Interviewer: The target is bacterial CutA1, a divalent ion tolerance protein: MKAPNALVVVTTTETKEHAEFLARTLLEARLGTCVQIIPIHSLYRWQGAIESAGEYRLEIKTLLRCYPALERLILRHHPYETPEIIALPVVEGSAGYLEWLEGECRKA

The starting nanobody, numbered sequentially like the target, is: EVQLVESGGGLVQPGRSLTLSCAASGFTISTYFLGWYRQAPGKQRELVAAIKGDNGFYADSVKGRFTISRDNAKNSIYLQMNSLRPEDTALYYCAAFGGRPPPGYWGQGTQVTVSS

The predicted pose of the binder on its target:
Amino acid sequence: MKAPNALVVVTTTETKEHAEFLARTLLEARLGTCVQIIPIHSLYRWQGAIESAGEYRLEIKTLLRCYPALERLILRHHPYETPEIIALPVVEGSAGYLEWLEGECRKA
Amino acid sequence: EVQLVESGGGLVQPGRSLTLSCAASGFTISTYFLGWYRQAPGKQRELVAAIKGDNGFYADSVKGRFTISRDNAKNSIYLQMNSLRPEDTALYYCAAFGGRPPPGYWGQGTQVTVSS
Repeated sequence: MKAPNALVVVTTTETKEHAEFLARTLLEARLGTCVQIIPIHSLYRWQGAIESAGEYRLEIKTLLRCYPALERLILRHHPYETPEIIALPVVEGSAGYLEWLEGECRKA
Repeated sequence: EVQLVESGGGLVQPGRSLTLSCAASGFTISTYFLGWYRQAPGKQRELVAAIKGDNGFYADSVKGRFTISRDNAKNSIYLQMNSLRPEDTALYYCAAFGGRPPPGYWGQGTQVTVSS
């Protein structure tokens, strides 16, 4: 069984404004086709304590071939020094959706 | 105490230029993500321009007209606004983000009004 070429890339910003800016930038570069922006509540360890904050999670629908350029774009524009950037493989998808995703992303 | 204080706003005619300044105190801006944001009445706040390292980034509506810069020696951030349009009318904020923990630092804003 082959792994699919599609990914969901996840990153998190402090503000809605940064999330929207980052989403527009990557969509215009055709490094993703759909970005869902979700308000979240984060808990994390910081300097020996557990801290919490409201943040915004971006779920970016993209392709494996776009990932290196997408990662560079996120790092370049992201307000955090060390942002969360992880890629989750799409195990299955409807044929029509995957075809659309392939067609809208930047070609190799 | 950490502060960001904007200045340079005002009333200007369309097509003219304006320079906004933001003075930071209580922290050093050199390693921060620095940005200018604006909010027009009844609109959501939007990122106008940001600078990270040597790279400036701009909203499409201001590309080619606005330039963000910083002066680390003066601990200050600037927004040069050229070819101003009525739709640029807004309260403009500067902000600085260092990463975790949030929140970043925000100024209180300076009003820019572009009208003929």

Designer: The structures and binding effects, however plausible, are computed rather than measured.

Interviewer: What comes of swapping the nanobody's phenylalanine 97 to lysine and proline 101 to serine, both in CDR3?

Designer: Computed binding goes down. Phe97 rests against target Glu14, Thr15, His18 and Pro79, and Pro101 against target Trp46. The candidate has no reliable pose, so I can only infer that polar side chains replace these rings poorly.

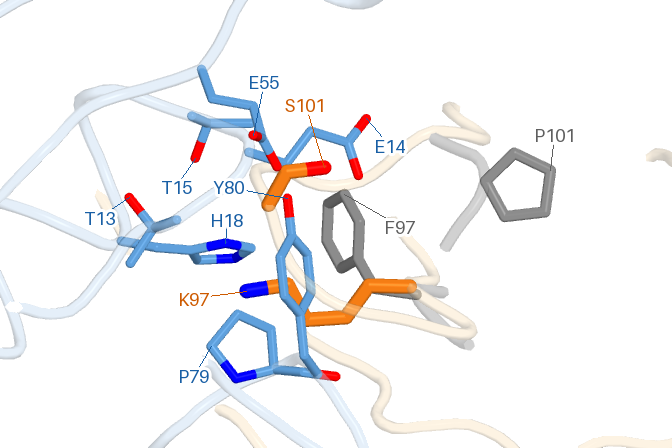
Lys97 and Ser101 overlaid on the parent pose near target Glu14, His18 and Pro79, with old side chains gray, new ones orange and target residues blue. Dashes in these pictures mark polar contacts in a single prediction; the description keeps to bonds found in a majority of the models.

Interviewer: And phenylalanine 33 to tyrosine with proline 102 to serine?

Designer: This is expected to be a weaker binder. Phe33 in CDR1 meets target His18, His78 and Pro79, while Pro102 in CDR3 meets target Glu14 and Ala53. The added hydroxyl at 33 may fit badly, but the new contacts are uncertain.

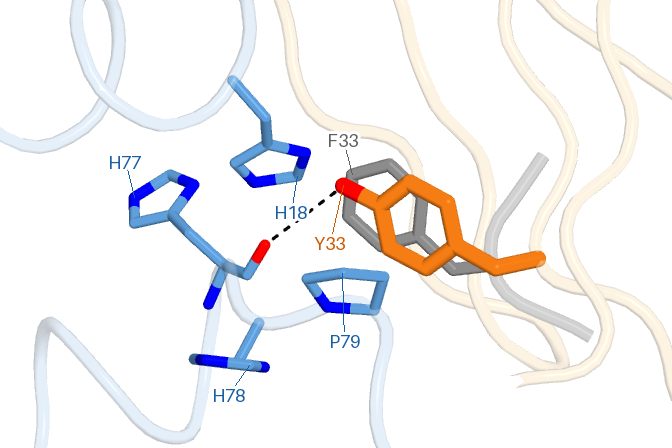
Phenylalanine 33 to tyrosine, beside target His18, His78 and Pro79.

Interviewer: Suppose phenylalanine 97 to lysine accompanies proline 102 to serine.

Designer: The predicted effect is negative. Both original rings lie against target Glu14. Lysine could in principle pair with that glutamate, but no dependable arrangement emerges to support the idea.

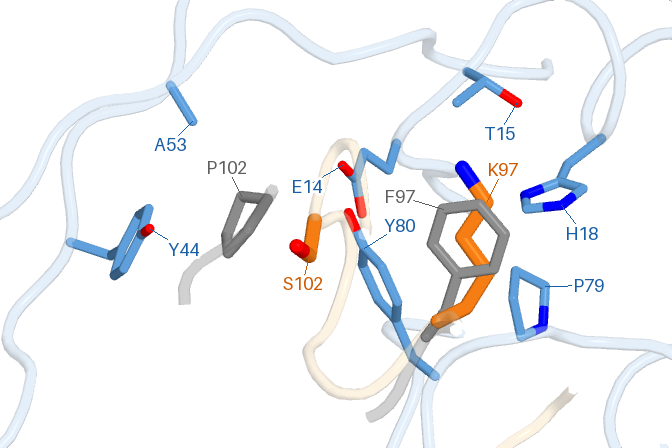
Lys97 and Ser102 overlaid on the parent pose near target Glu14, His18 and Ala53.

Interviewer: How about proline 102 to glycine and proline 103 to serine?

Designer: The pair is predicted to boost binding, and this candidate becomes the parent sequence. Position 102 trades packing for a backbone hydrogen bond to target Glu14, which 103 still only grazes. Binder Gly99 gains a backbone bond to target Glu81, and Arg100 and Pro101 bond to target Tyr44.

In exchange, binder Lys52 loses its bond to target Tyr80, Arg100 its salt bridge to target Glu55, and Pro101 its packing on target Trp46. Proline restricts the backbone, so removing two may let CDR3 settle differently.

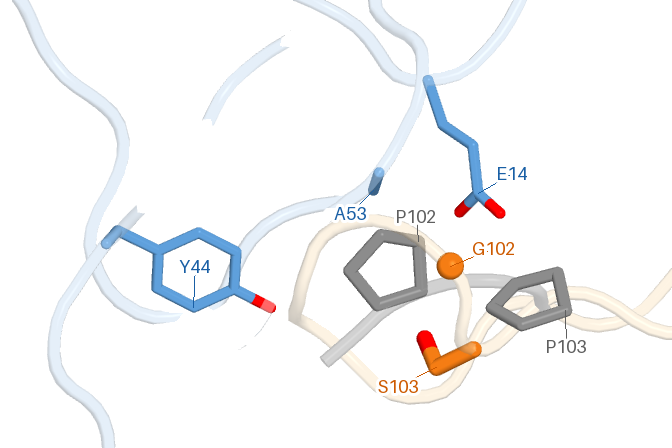
Proline 102 to glycine and proline 103 to serine, near target Glu14, Tyr44 and Ala53.

Interviewer: In CDR2, what about phenylalanine 57 to histidine and alanine 59 to serine?

Designer: They are predicted to diminish binding. His57 keeps the packing against target Phe21 and His77 and adds a hydrogen bond to the latter. However, position 59 loses its faint touch on target Phe21, and binder Gly104 its bond to target Glu14. This patch may prefer nonpolar partners.

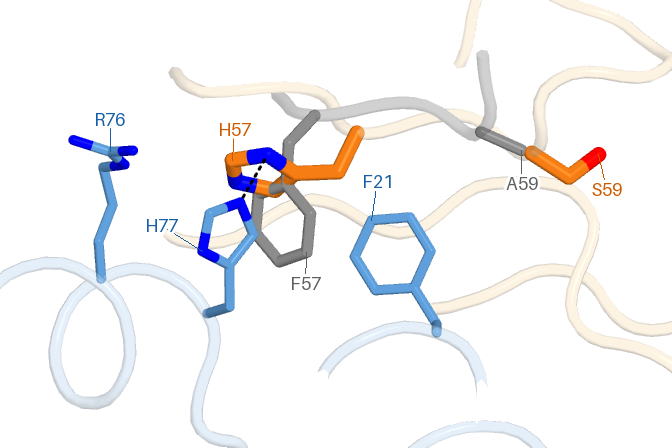
The swaps to His57 and Ser59, with target Phe21, Arg76 and His77.

Interviewer: What if we take phenylalanine 57 to valine and phenylalanine 97 to valine?

Designer: Computed binding falls. In the parent sequence, Phe57 covers target Phe21 and His77, and Phe97 covers target Glu14, Thr15 and Pro79. Valine is hydrophobic but perhaps too short to do likewise, though the candidate's placement is unresolved.

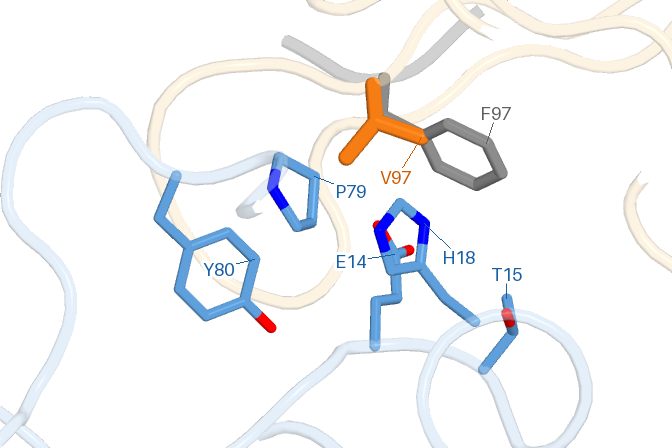
Phenylalanine 97 to valine, near target Glu14, Thr15 and Pro79.

Interviewer: Tyrosine 58 to leucine, with glycine 99 to leucine?

Designer: A weaker binder is expected. Either residue at 58 just brushes target Phe21. Leu99 loses glycine's backbone bond to target Glu81 and hardly reaches target Trp46, and binder Gly104 lets go of target Glu14. The loop may need a backbone shape that glycine adopts more easily.

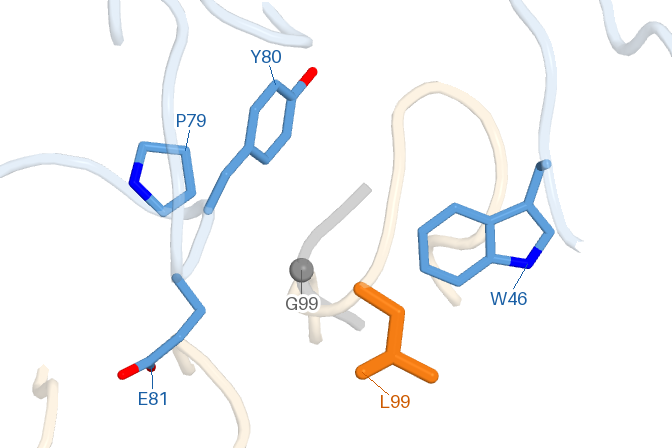
Glycine 99 to leucine, with target Trp46 and Glu81.

Interviewer: How do phenylalanine 97 to lysine and proline 101 to serine fare on the current parent sequence?

Designer: The predicted effect is strongly negative. Pro101 now nestles against target Tyr44, Glu55 and Tyr80, with a backbone bond to that Tyr44, while Phe97 lies on target Glu14, Thr15 and Pro79. There may be more to lose at 101 than before, but there is no trustworthy pose to check.

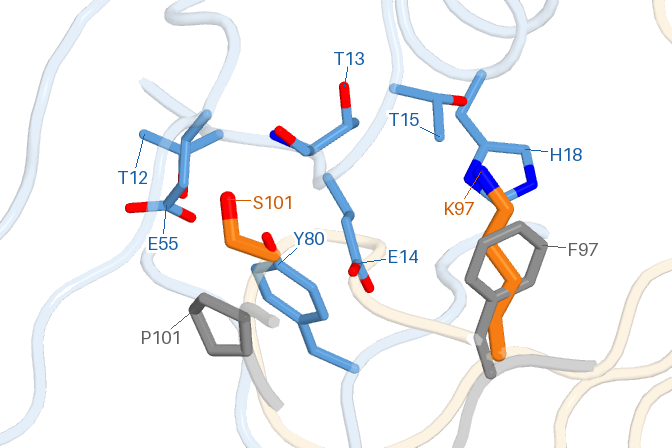
Lys97 and Ser101 overlaid on the parent pose near target Glu14, Glu55 and Tyr80.

Interviewer: And glycine 99 to leucine with proline 101 to glutamine?

Designer: Computed binding drops sharply. The new contacts are unclear, but the swaps plausibly disturb two nearby supports: Gly99's bond to target Glu81 and Pro101's fit against target Tyr44, Glu55 and Tyr80.

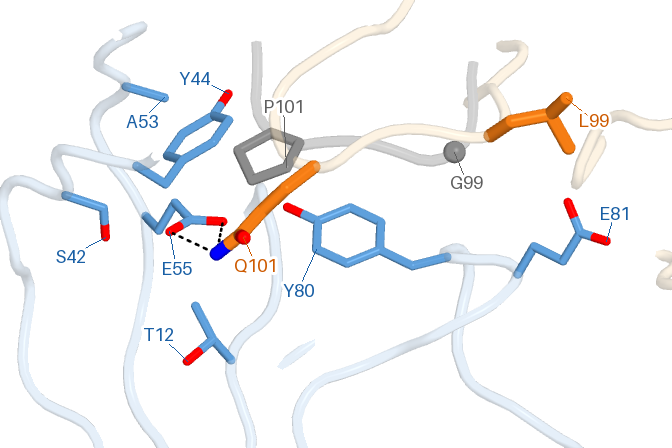
The swaps to Leu99 and Gln101, near target Tyr44, Tyr80 and Glu81.

Interviewer: What follows from phenylalanine 33 to lysine and phenylalanine 57 to glutamine?

Designer: This candidate is expected to be a much weaker binder, and it cannot be placed with confidence. Flexible polar chains probably cannot supply the flat surfaces that Phe33 offers target His18, His78 and Pro79, and Phe57 offers target Phe21 and His77.

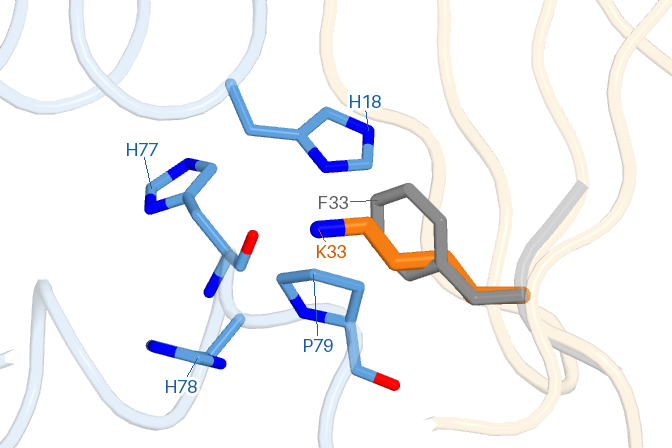
Phenylalanine 33 to lysine, overlaid on the parent pose by target His18, His78 and Pro79.

Interviewer: Proline 101 to serine, together with serine 103 to tyrosine?

Designer: These are predicted to diminish binding greatly. Ser103 only skims target Glu14, whereas Pro101 sits against target Tyr44, Glu55 and Tyr80. Losing proline is a plausible cause, but without a settled pose I cannot exclude tyrosine's bulk.

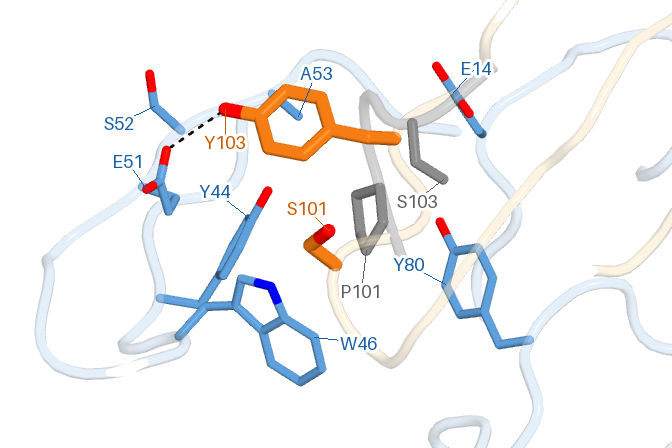
The swaps to Ser101 and Tyr103, near target Glu14, Tyr44 and Tyr80.

Interviewer: What about phenylalanine 33 to tryptophan and tyrosine 58 to arginine?

Designer: Computed binding declines. Trp33 still meets target His18 and Pro79 and bonds to the backbone of target His77, but gives up packing on target His78. Arg58 makes no lasting contact. Binder Lys52 and Gly104 lose bonds to target Leu75 and Glu14, respectively, so the larger ring may shift the fit.

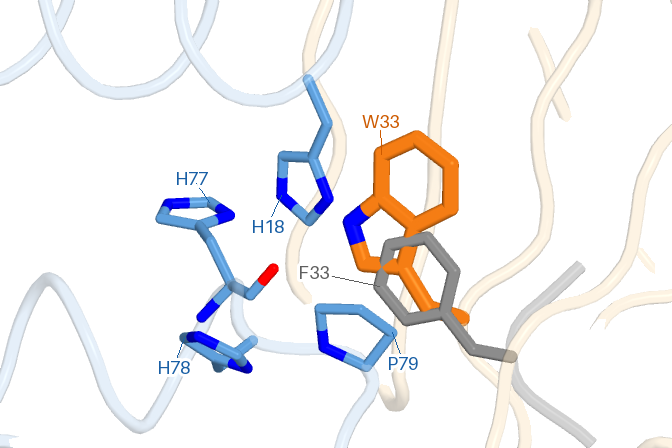
Phenylalanine 33 to tryptophan, with target His18, His77, His78 and Pro79.

Interviewer: And phenylalanine 57 to glutamine plus phenylalanine 97 to leucine?

Designer: A far weaker binder is expected. One aromatic ring leaves target Phe21 and His77, and the other leaves target Glu14, Thr15 and Pro79. The resulting geometry is uncertain, but keeping 97 hydrophobic appears insufficient in this pairing.

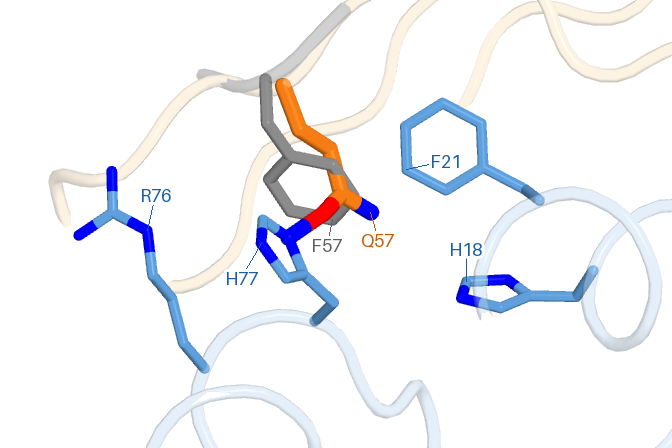
Phenylalanine 57 to glutamine, near target Phe21 and His77.

Interviewer: How do tyrosine 58 to asparagine and glycine 102 to serine compare?

Designer: Computed binding goes up, making this the parent sequence. Position 58 still grazes target Phe21, and 102 keeps its backbone bond to target Glu14. Binder Lys52 gains packing on target His78, yet Arg100 and Pro101 lose their bonds to target Tyr44, and Gly104 its bond to target Glu14. These contacts do not readily explain the gain.

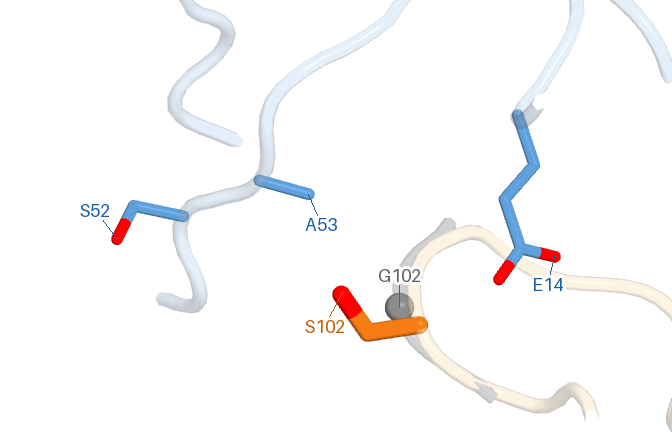
Glycine 102 to serine, near target Glu14, Ser52 and Ala53.

Interviewer: Arginine 100 to proline, with proline 101 to glycine?

Designer: The predicted effect is large and negative. Arg100 lies along target Trp46 and forms a salt bridge with target Glu51, while Pro101 meets target Tyr44, Glu55 and Tyr80. No clear pose emerges, but removing the charge and moving the proline could cost both contacts and loop shape.

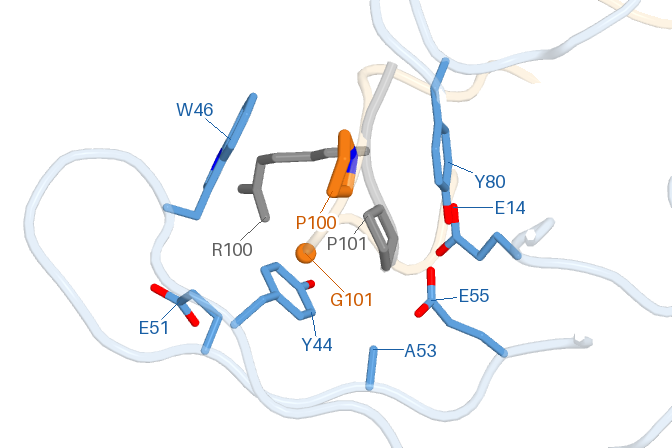
The swaps to Pro100 and Gly101, near target Trp46, Glu51 and Tyr80.

Interviewer: What happens with lysine 52 to arginine and phenylalanine 97 to lysine?

Designer: Computed binding goes down steeply. Lys52 in CDR2 bonds to the backbone of target Leu75 and His78, and Phe97 rests on target Glu14, Thr15 and His18. The new contacts are unknown. Arginine may not be to blame, since every earlier candidate with Lys97 also fares worse.

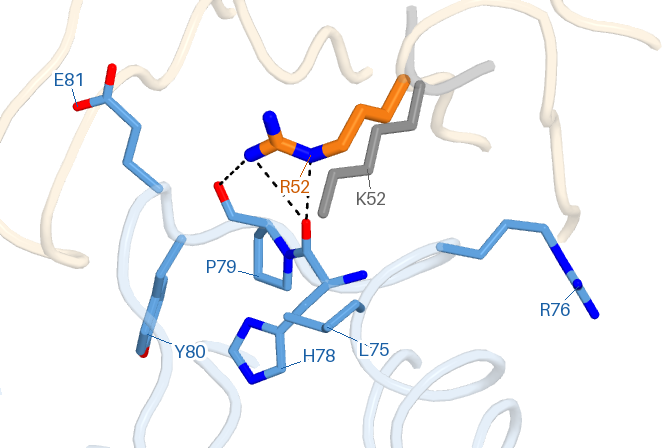
Lysine 52 to arginine, beside target Leu75 and His78.

Interviewer: And phenylalanine 33 to lysine with serine 103 to lysine?

Designer: That is predicted to diminish binding substantially. Ser103 now makes a backbone bond to target Glu14, and Phe33 still covers target His18, His78 and Pro79. Lost aromatic packing may matter, although the candidate has no reliable placement.

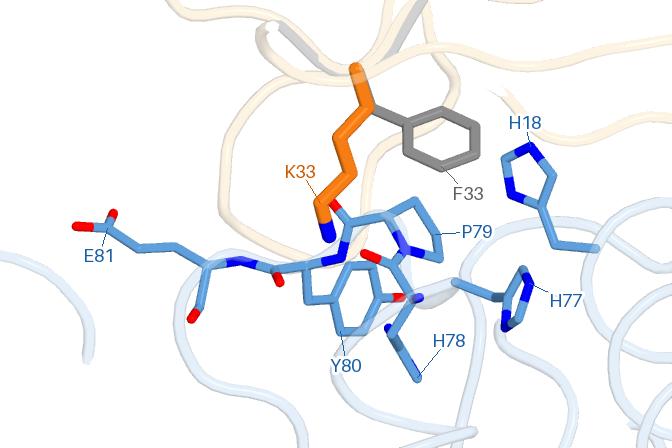
Phenylalanine 33 to lysine, overlaid on the parent pose near target His18, His78 and Pro79.

Interviewer: What about glycine 56 to proline and serine 102 to glycine?

Designer: This is expected to be a stronger binder, and both swaps are kept. Position 56 has no persistent target contact before or after, and 102 retains its backbone bond to target Glu14. Proline might steady CDR2, but the contacts offer no explanation.

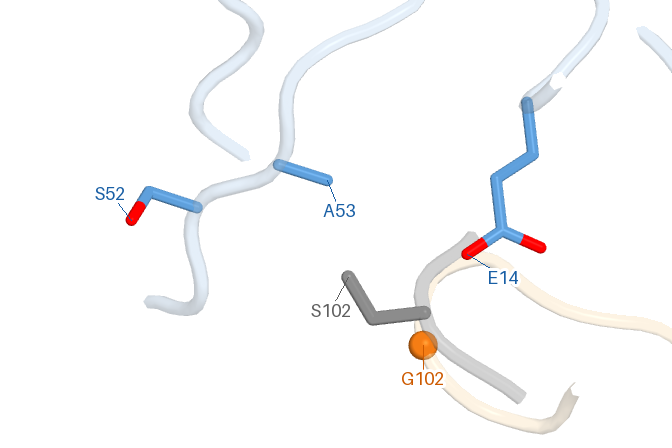
Serine 102 to glycine, near target Glu14, Ser52 and Ala53.

Interviewer: Which candidate ranks highest overall?

Designer: The one carrying Pro56, Asn58, Gly102 and Ser103: EVQLVESGGGLVQPGRSLTLSCAASGFTISTYFLGWYRQAPGKQRELVAAIKGDNPFNADSVKGRFTISRDNAKNSIYLQMNSLRPEDTALYYCAAFGGRPGSGYWGQGTQVTVSS

It is predicted to bind far better than the start, with moderate confidence in the modelled interface. The swaps come in pairs, so none earns individual credit.

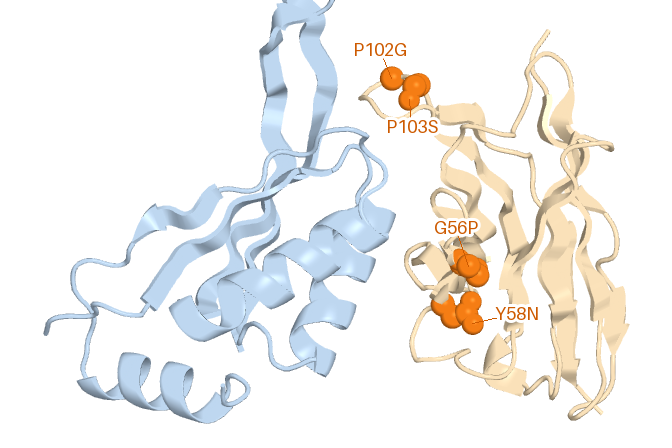
The final complex, with the target pale blue, the binder pale orange and side chains that differ from the start as orange spheres.

Interviewer: So what does this target want from a binder?

Designer: The predictions favor three phenylalanines: Phe33 against target His18, His78 and Pro79, Phe57 against target Phe21 and His77, and Phe97 against target Thr15 and His18. In CDR3, they favor Gly99 bonding to the backbone of target Glu81, the long Arg100 along target Trp46, and the compact Pro101 against target Ala53 and Tyr80. Small residues suit 102 and 103, and either glycine or serine at 102 bonds to target Glu14 through its backbone.

The best candidate also keeps Lys52 bonded to the backbone of target Leu75 and His78. In its framework, Tyr37 bonds to target His18, Gln44 bonds to target Lys16, Arg45 pairs with target Glu17, and Leu47 meets target Phe21, though no swap tests those four.

The predictions argue against shrinking, enlarging or adding polarity to the three phenylalanines, putting bulk at 99, replacing Pro101, or keeping prolines at both 102 and 103.